Mutating a minibinder against an Alteribacter ferritin-like protein

The binder covers a helical surface of a ferritin-like domain-containing protein from Alteribacter, where aromatic and aliphatic side chains lie among polar ones.

Target sequence: MYNSTLQLTEGINPEQINNIARAMNVEYTSIFCLETLAQLAPSLEERERILAIRADEFRHYRMFAELYFNLTGREHTPQMIAVCSNLYERGLKEAFFNKQNNVAEYLNAAEQADVPAVRNSFRRASWDEQNHGVWLLYLLTNR

Starting binder, 75 residues: MSREEIEAELLELLQRMVANGGPEVLNAFAQAFFESPDSAEEFEEVFFKYAPDPSEEQREDFRRLADLALRIRRQ

The predicted pose of the binder on its target:
């Protein structure tokens, strides 16, 4: 049977499937880089905030993985798309700007989605990324 | 004003800035902050470099954020 999942998704913008796979790579990378930052954090308070952000990224990853499988019938193997910084302040700055970029990218992905579950998931993830950006900048201003 | 009060207002203003102006205005504040300005006027000059057309409300929020950020830095 030639790719019956694609036939079942006929009329669905195929870019949303590519956007989900890209988001899985982003979330996967963030999970590892935030773990690195948490290990470098100079206080328990900073570490706990970073791990709370990481927990949200893990939830995003699983959400996108489920969407990918539901639409394609296949699993996407996530890829690291960045090298994690081993310097705390630099890593915080990179995480902040990465979150700000993700806000825009996830809103764009939501606009390209014509499956309601995909659109809503990207909107929620974008909102969460903006909240994470605020917290990361807050940590940076308290340095 | 205590450090805790400054930090709480700073967080609230960052959240409001993002709610009103989105990520671009927050990015502009962050870039200005990272250039380490010594006064609120210098802070605003650098902010305009990254966000050249702020609304009056965004200017007011930015001025307050800049003041709070400079107070924390000086403590």
């Amino acid at each position: 049977m030639y790719n019956s999942t694609l036939q079942l998704t006929e009329g669905i913008n195929p870019e949303q499937i590519n956007n989900i796979a890209r988001a899985m790579n982003v979330e996967y990378t963030s999970i590892f880089c935030l773990e690195t930052l948490a290990q470098l954090a100079p206080s328990l308070e900073e570490r706990e905030r970073i791990l709370a952000i990481r927990a949200d990224e893990f939830r995003h990853y699983r959400m996108f993985a489920e969407l990918y499988f539901n639409l394609t019938g296949r699993e996407h193997t996530p890829q690291m798309i960045a090298v994690c910084s081993n310097l705390y302040e630099r890593g915080l700055k990179e995480a902040f700007f990465n979150k700000q970029n993700n806000v825009a990218e996830y809103l764009n992905a939501a606009e390209q989605a014509d499956v309601p579950a995909v659109r809503n998931s990207f909107r929620r993830a974008s909102w969460d990324e903006q909240n994470h950006g605020v917290w990361l900048l807050y940590l940076l201003t308290n340095r | 004003m205590s450090r805790e009060e400054i930090e709480a207002e700073l967080l609230e203003l960052l959240q409001r800035m993002v709610a009103n102006g989105g990520p671009e205005v927050l990015n502009a504040f962050a870039q200005a902050f990272f250039e380490s300005p010594d006064s609120a006027e210098e802070f605003e000059e650098v902010f305009f470099k990254y966000a050249p057309d702020p609304s009056e409300e965004q200017r007011e929020d930015f001025r307050r954020l800049a003041d709070l950020a400079l107070r924390i830095r000086r403590q």

All structures and outcomes here come from computational prediction, not measurement. Each step mutates the baseline, meaning the best design so far.

1. Would N27D+Q31E strengthen the binder's predicted grip? In its helix 2, Asn27 rests against target Gln100, and Gln31 against target Phe97. Result: No, the modelled grip weakens. No reliable bound arrangement emerges, so contacts cannot explain the loss, and neither mutation can be singled out.

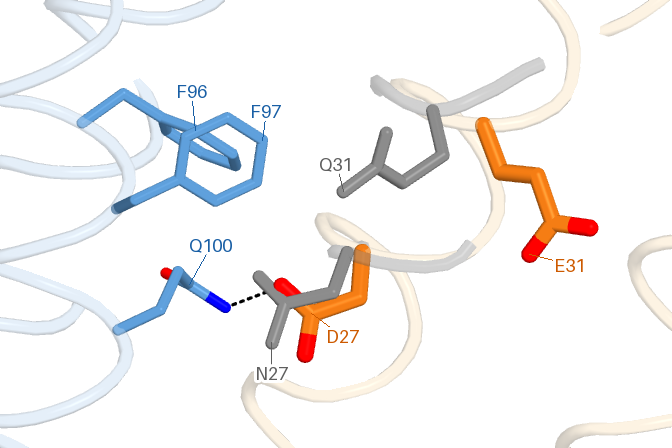
N27D+Q31E near target Phe96, Phe97 and Gln100, with old side chains gray, new ones orange and target residues blue. Here and below, any dashes link polar atoms that lie close in one sampled model; the text goes by what most predictions agree on, which may be fewer bonds.

2. Would L26I+Q31W make the binder hold the target any differently? In helix 2, Leu26 touches target Phe96, Val134 and Leu137, while Gln31 meets Phe97. Result: Yes, it is predicted to bind more weakly. Trp31 still meets Phe97, but Ile26 keeps only Phe96, and binder Pro23 loses its backbone hydrogen bond to target Gln100. Isoleucine's different branching may fit poorly, though the bulky tryptophan could contribute.

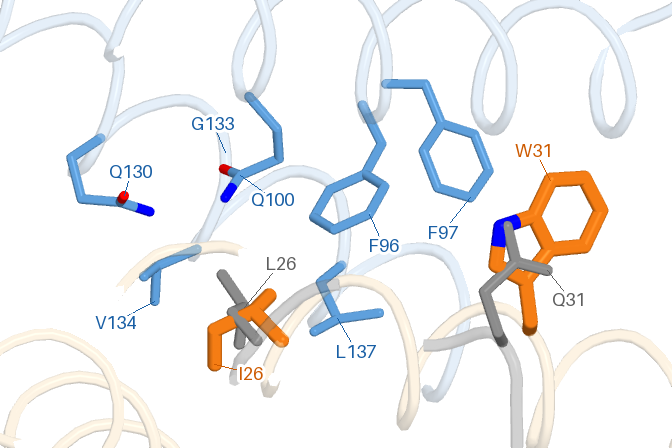
L26I+Q31W among target Phe96, Phe97, Val134 and Leu137.

3. Is binding impaired by N27D alone, which replaces the asparagine lying against target Gln100? Result: Yes, predicted binding is impaired. Asp27 gains a hydrogen bond to Gln100, while binder Gln31 leaves target Phe97. In this setting, the bond may not repay the cost of partly burying a charge.

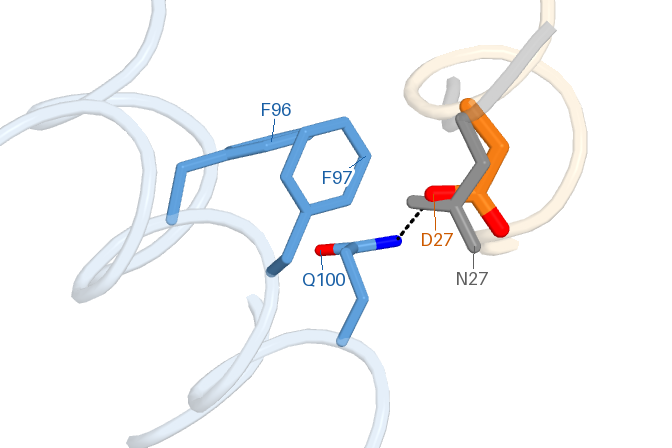
N27D beside target Phe96, Phe97 and Gln100.

4. Is E7K+Q31E+F34Y favourable or unfavourable for binding? Glu7 in helix 1 touches target Tyr138; in helix 2, Gln31 touches target Phe97, and Phe34 meets Lys93, Phe97 and Leu140. Result: Favourable in the prediction, and this becomes the baseline. Lys7 hydrogen-bonds to target Thr141, Asn142 and the Tyr138 backbone, and Tyr34 to the target's Leu140 backbone, while Glu31 has no lasting contact. The added bonds may explain the gain, but no mutation is isolated.

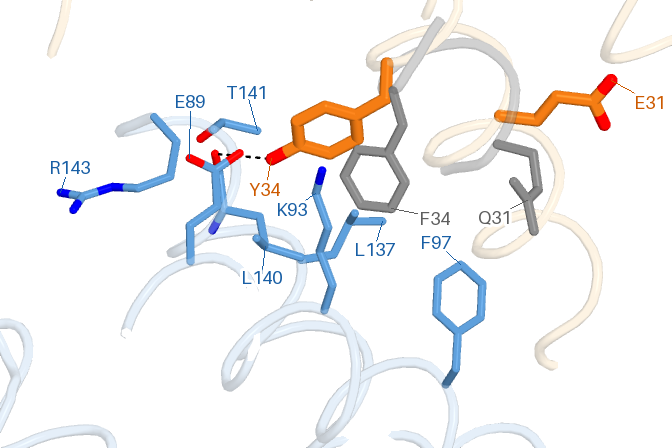
Q31E+F34Y with target Lys93, Phe97 and Leu140.

5. Would K7V+G22N+F33Y tighten the grip? Lys7 bonds to target Tyr138, Thr141 and Asn142; in helix 2, Gly22 has no regular partner and Phe33 leans on target Thr141. Result: No, the predicted grip is far weaker. The binder cannot be placed with confidence. Valine cannot make lysine's side-chain hydrogen bonds, but either other mutation could also be responsible.

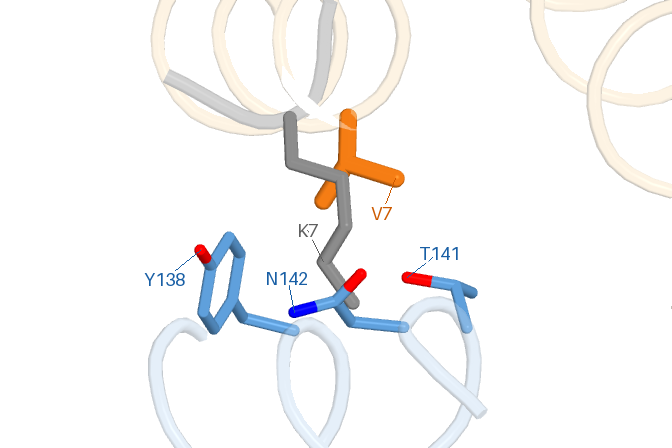
K7V near target Tyr138, Thr141 and Asn142.

6. Would R3N+F33P change how well the binder holds on? Arg3 in helix 1 hydrogen-bonds to the backbone of target Thr141, the residue that Phe33 touches. Result: Yes, computed binding is far weaker. No dependable complex is found. Proline lacks a backbone amide hydrogen and may disrupt helix 2, although its effect is not separated from the loss of arginine.

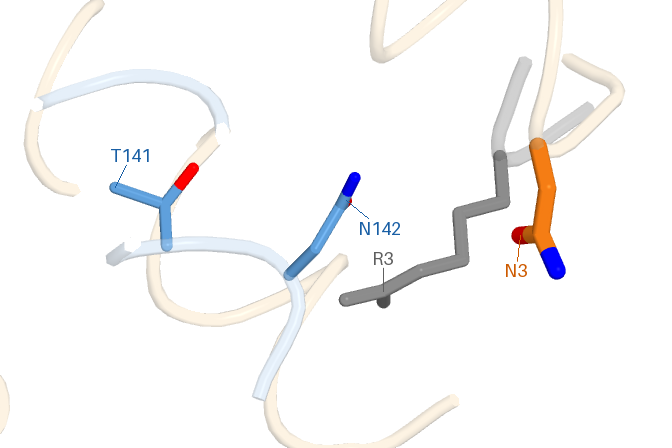
R3N beside target Thr141 and Asn142.

7. Is binding impaired by L11F+Q15M in helix 1? Leu11 lies against target Trp135 and Tyr138, while Gln15 only grazes Asn131, Val134 and Trp135. Result: No, predicted binding is roughly preserved, and the baseline stays. Phe11 reaches target Val134, Leu137, Tyr138 and Thr141, and Met15 meets Val134, but binder Val18 and Pro23 leave target Gln130. Gains and losses seem to cancel.

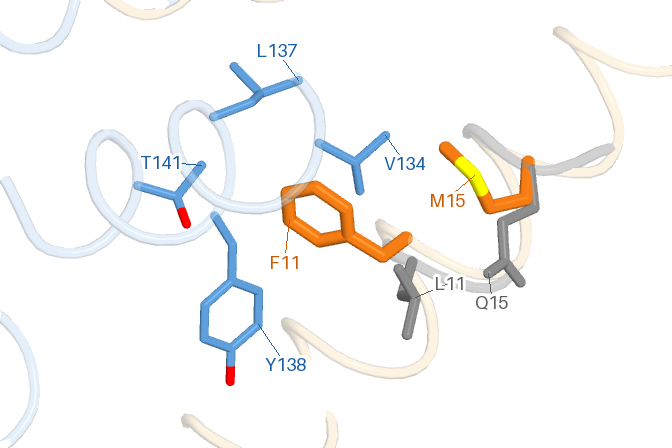
L11F+Q15M near target Val134, Leu137 and Tyr138, with the old binder overlaid on the new pose.

8. Does P23R help or hinder binding? Pro23 in helix 2 touches target Val103 and Gln130, and its backbone hydrogen-bonds to Gln100. Result: It helps predicted binding greatly and joins the baseline. Arg23 lies along Gln100 and bonds to that residue's backbone. Binder Leu10 gains contact with target Tyr138, and Leu14 with Leu137, although binder Arg3 and Lys7 lose hydrogen bonds. Replacing the rigid proline may let the helices settle more snugly.

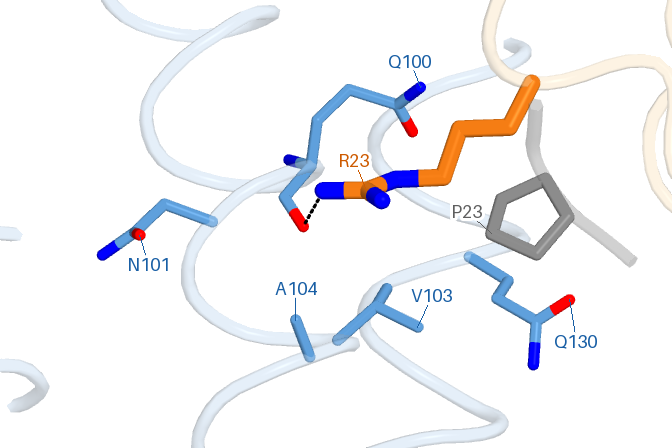
P23R among target Gln100, Asn101, Val103 and Gln130.

9. Would L14Y strengthen the hold of helix 1, where Leu14 sits against target Leu137 and Tyr138? Result: No, the modelled hold weakens sharply. Tyr14 keeps both partners and adds target Val134, but binder Leu10 leaves target Thr141, and Arg23 loses its bond to the Gln100 backbone. The larger ring probably pushes other parts of the interface out of place.

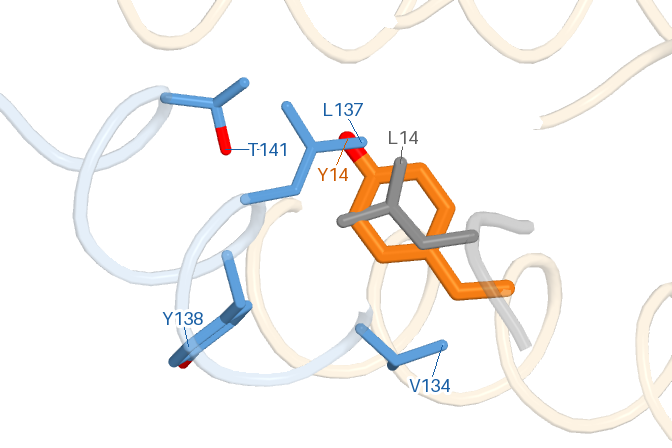
L14Y against target Val134, Leu137 and Tyr138.

10. Would A69D make any difference to binding? Ala69, in helix 4, just brushes target Thr141. Result: Yes, expected binding is much weaker. Asp69 makes the same marginal contact, so the contacts offer no explanation. A charge here might be poorly solvated or disturb the binder's fold.

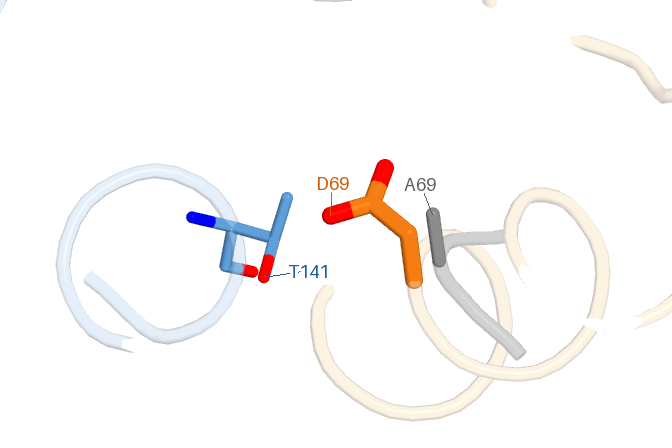
A69D near target Thr141.

11. Does binding suffer from R23N, which replaces the arginine that touches target Gln100 and bonds to its backbone? Result: No, it is predicted to stay about the same, and the baseline keeps Arg23. Asn23 also hydrogen-bonds to Gln100. This suggests that step 8 owed more to replacing proline with a polar residue than to arginine's charge.

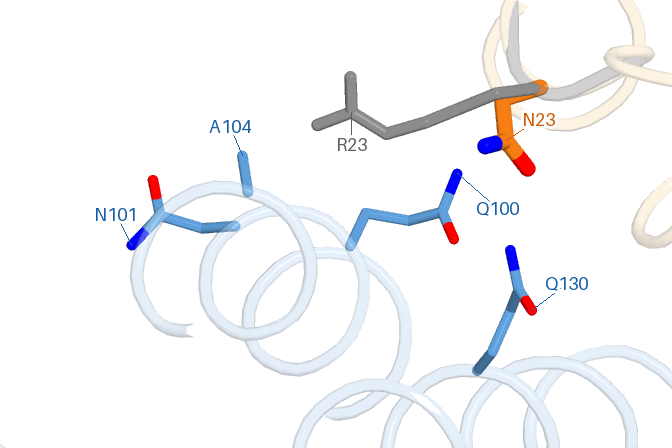
R23N beside target Gln100 and Asn101.

12. Is L26K favourable or unfavourable, with Leu26 in helix 2 now resting on target Leu137? Result: Unfavourable for predicted binding. Lys26 instead meets target Phe96 and hydrogen-bonds to Gln100, while binder Arg23 loses its bond to the Gln100 backbone. As with isoleucine in step 2, contact with Leu137 disappears, suggesting that leucine better fits this nonpolar spot.

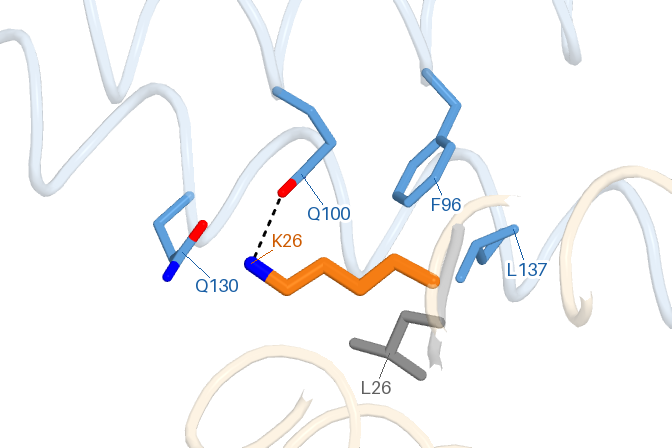
L26K among target Phe96, Gln100 and Leu137.

13. Would F29L+A30K+F33Q improve the grip of helix 2? Phe29 touches target Leu137 and Thr141, Ala30 faces target Phe96 and Phe97, and Phe33 covers target Leu140 and Thr141. Result: No, the computed grip is far weaker. The prediction finds no convincing placement. Putting charged and polar groups into a largely nonpolar patch is a plausible cause, though the blame cannot be divided.

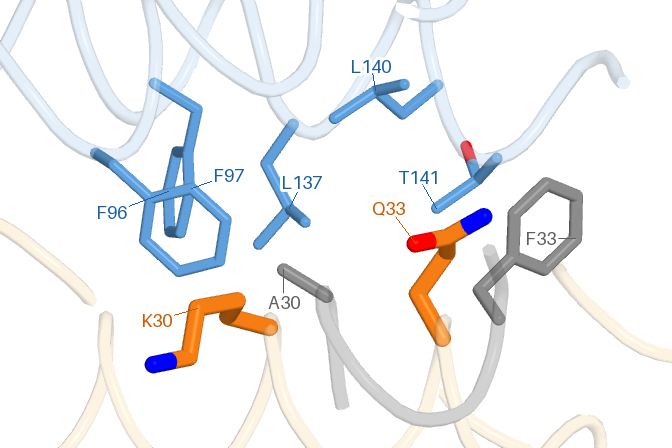
A30K+F33Q near target Phe96, Phe97, Leu140 and Thr141.

14. Would K7R+L11K leave helix 1 binding any differently? Lys7 touches target Tyr138 and Asn142, and Leu11 touches target Trp135 and Tyr138. Result: Yes, far more weakly in the model. Arg7 hydrogen-bonds to Asn142 and the Tyr138 backbone, and Lys11 keeps both aromatic neighbours, but binder Leu10 loses Tyr138. A charge against those rings may cost more than the bonds return, though neither mutation is tested alone.

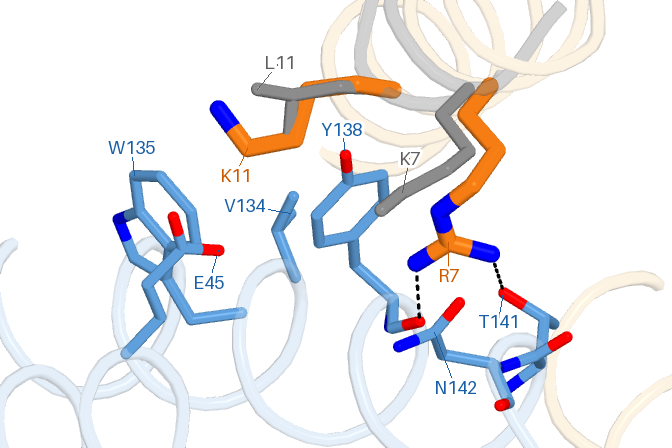
K7R+L11K with target Trp135, Tyr138 and Asn142.

15. Is binding impaired by L10I+Y34V? Leu10 in helix 1 contacts target Tyr138 and Thr141, while Tyr34 in helix 2 now spans target Glu89, Arg90 and Lys93. Result: Yes, modelled binding is impaired. Ile10 retains only Tyr138 and Val34 only Lys93, and binder Leu26 loses target Leu137. Reduced reach at either position could account for this.

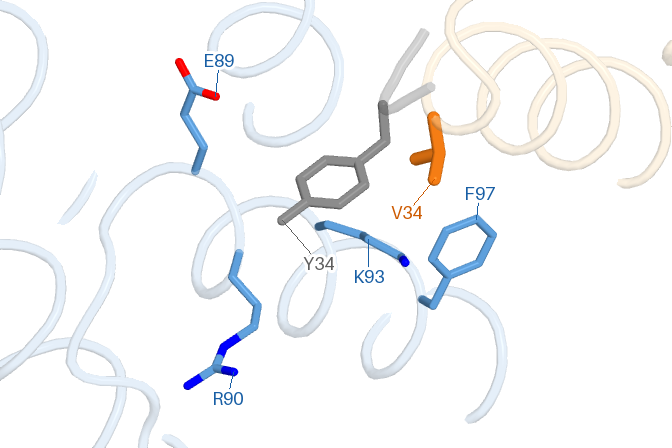
Y34V near target Glu89, Arg90 and Lys93.

16. Does V18Y+A30L+F33Q work for or against binding? Val18 in helix 1 meets target Gln130 and Val134; Ala30 faces target Phe96 and Phe97, and Phe33 covers Leu140 and Thr141. Result: Strongly against, as predicted by the model. Tyr18 hydrogen-bonds to target Gln100, Gln33 bonds to Thr141, and Leu30 adds target Leu137 and Leu140. However, binder Arg23, Glu31 and Tyr34 each lose an interaction. Extra bulk may displace helix 2, or glutamine may be too polar for position 33.

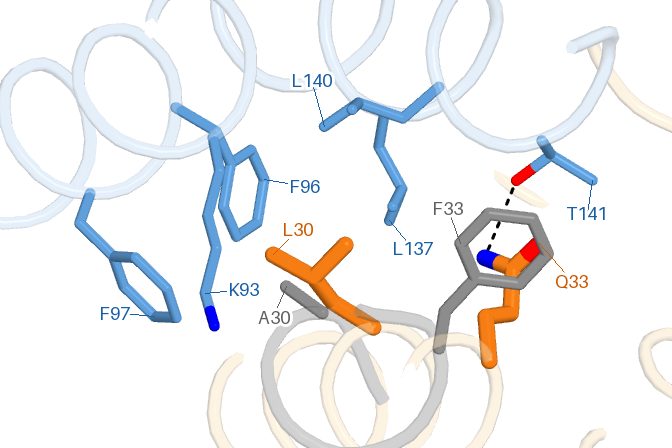
A30L+F33Q among target Phe96, Phe97, Leu140 and Thr141.

17. Would N27D+F33V strengthen the grip of helix 2? Asn27 now touches target Phe97 and hydrogen-bonds to Gln100, while Phe33 covers target Leu140 and Thr141. Result: Yes, it strengthens predicted binding and becomes the baseline. Both new residues keep those partners, and binder Arg23 gains a hydrogen bond to target Asn101. Since N27D alone lost ground in step 3, either valine supplies the gain or aspartate suits its changed surroundings, perhaps through nearby Arg23.

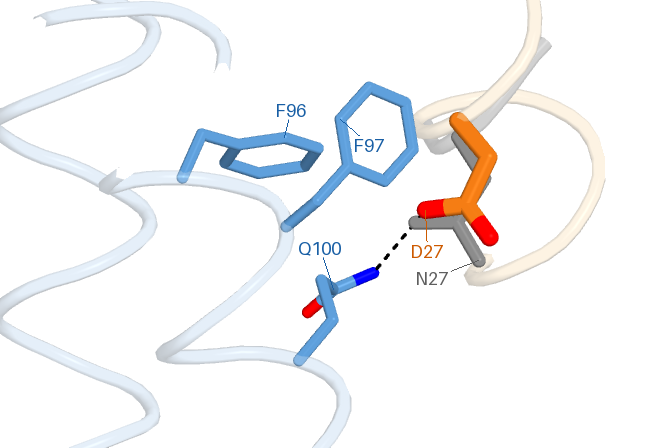
N27D with target Phe96, Phe97 and Gln100.

18. Would L14S+D27L+E31L alter binding? Leu14 in helix 1 touches target Leu137 and Tyr138. In helix 2, Asp27 and Glu31 both touch target Phe97, the former hydrogen-bonding to target Gln100 and the latter forming a salt bridge with target Lys93. Result: Yes, predicted binding is far weaker. No trustworthy complex emerges. Removing a nonpolar anchor, the two acidic groups, or both could be the cause.

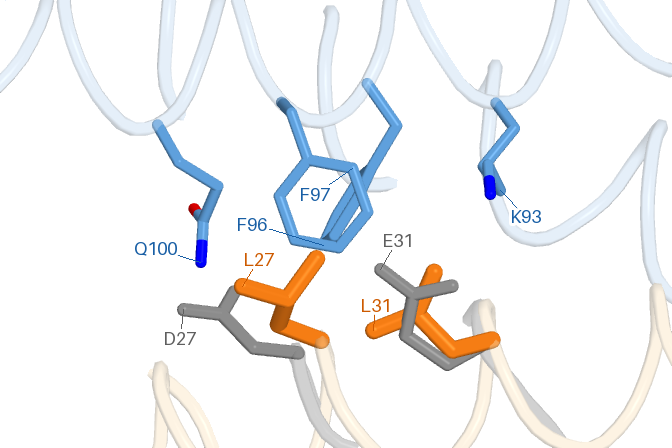
D27L+E31L near target Lys93, Phe97 and Gln100, with the variant overlaid on the earlier design's pose.

The best design comes from step 17 and carries E7K+P23R+N27D+Q31E+F33V+F34Y. It is predicted to bind far better than the start, with a confidently modelled interface.

Final sequence: MSREEIKAELLELLQRMVANGGREVLDAFAEAVYESPDSAEEFEEVFFKYAPDPSEEQREDFRRLADLALRIRRQ

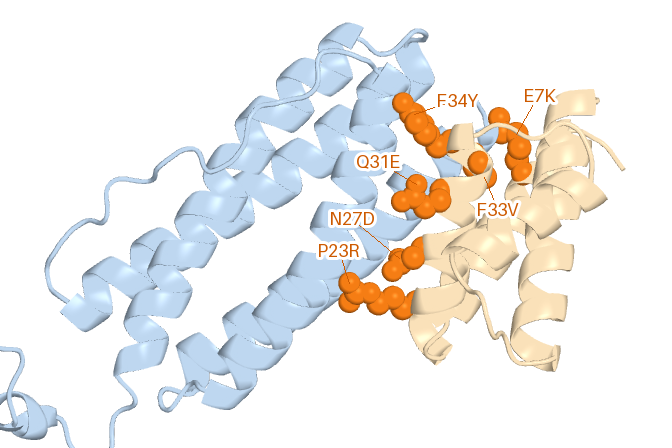
The final complex, with the target pale blue, the binder pale orange and side chains that differ from the start as orange spheres.

What does this target want from a binder? The predictions favour a nonpolar face across helices 1 and 2. Binder leucines 10, 11, 14 and 26, with Val18 and Phe29, cover the target around Val134, Trp135, Leu137, Tyr138 and Thr141. Small Ala30 fits against target Phe96 and Phe97, and valine or phenylalanine at position 33 covers target Leu140 and Thr141.

Around that face, they favour polar binder residues: Lys7 by target Asn142, arginine or asparagine at 23 and Asp27 by target Gln100, Glu31 paired with target Lys93, and Tyr34 reaching target Glu89 and Arg90. Of these, only position 23 shows a gain on its own, and Asp27 appears in an improvement only alongside other changes.

The predictions disfavour proline at binder position 23, tyrosine at 14, lysine at 26 and aspartate at 69. With less certainty, because the mutations came in groups, they also warn against charge at 11, bulk at 30, and polar residues or proline at 33. An added hydrogen bond or contact often fails to help when it costs the existing fit.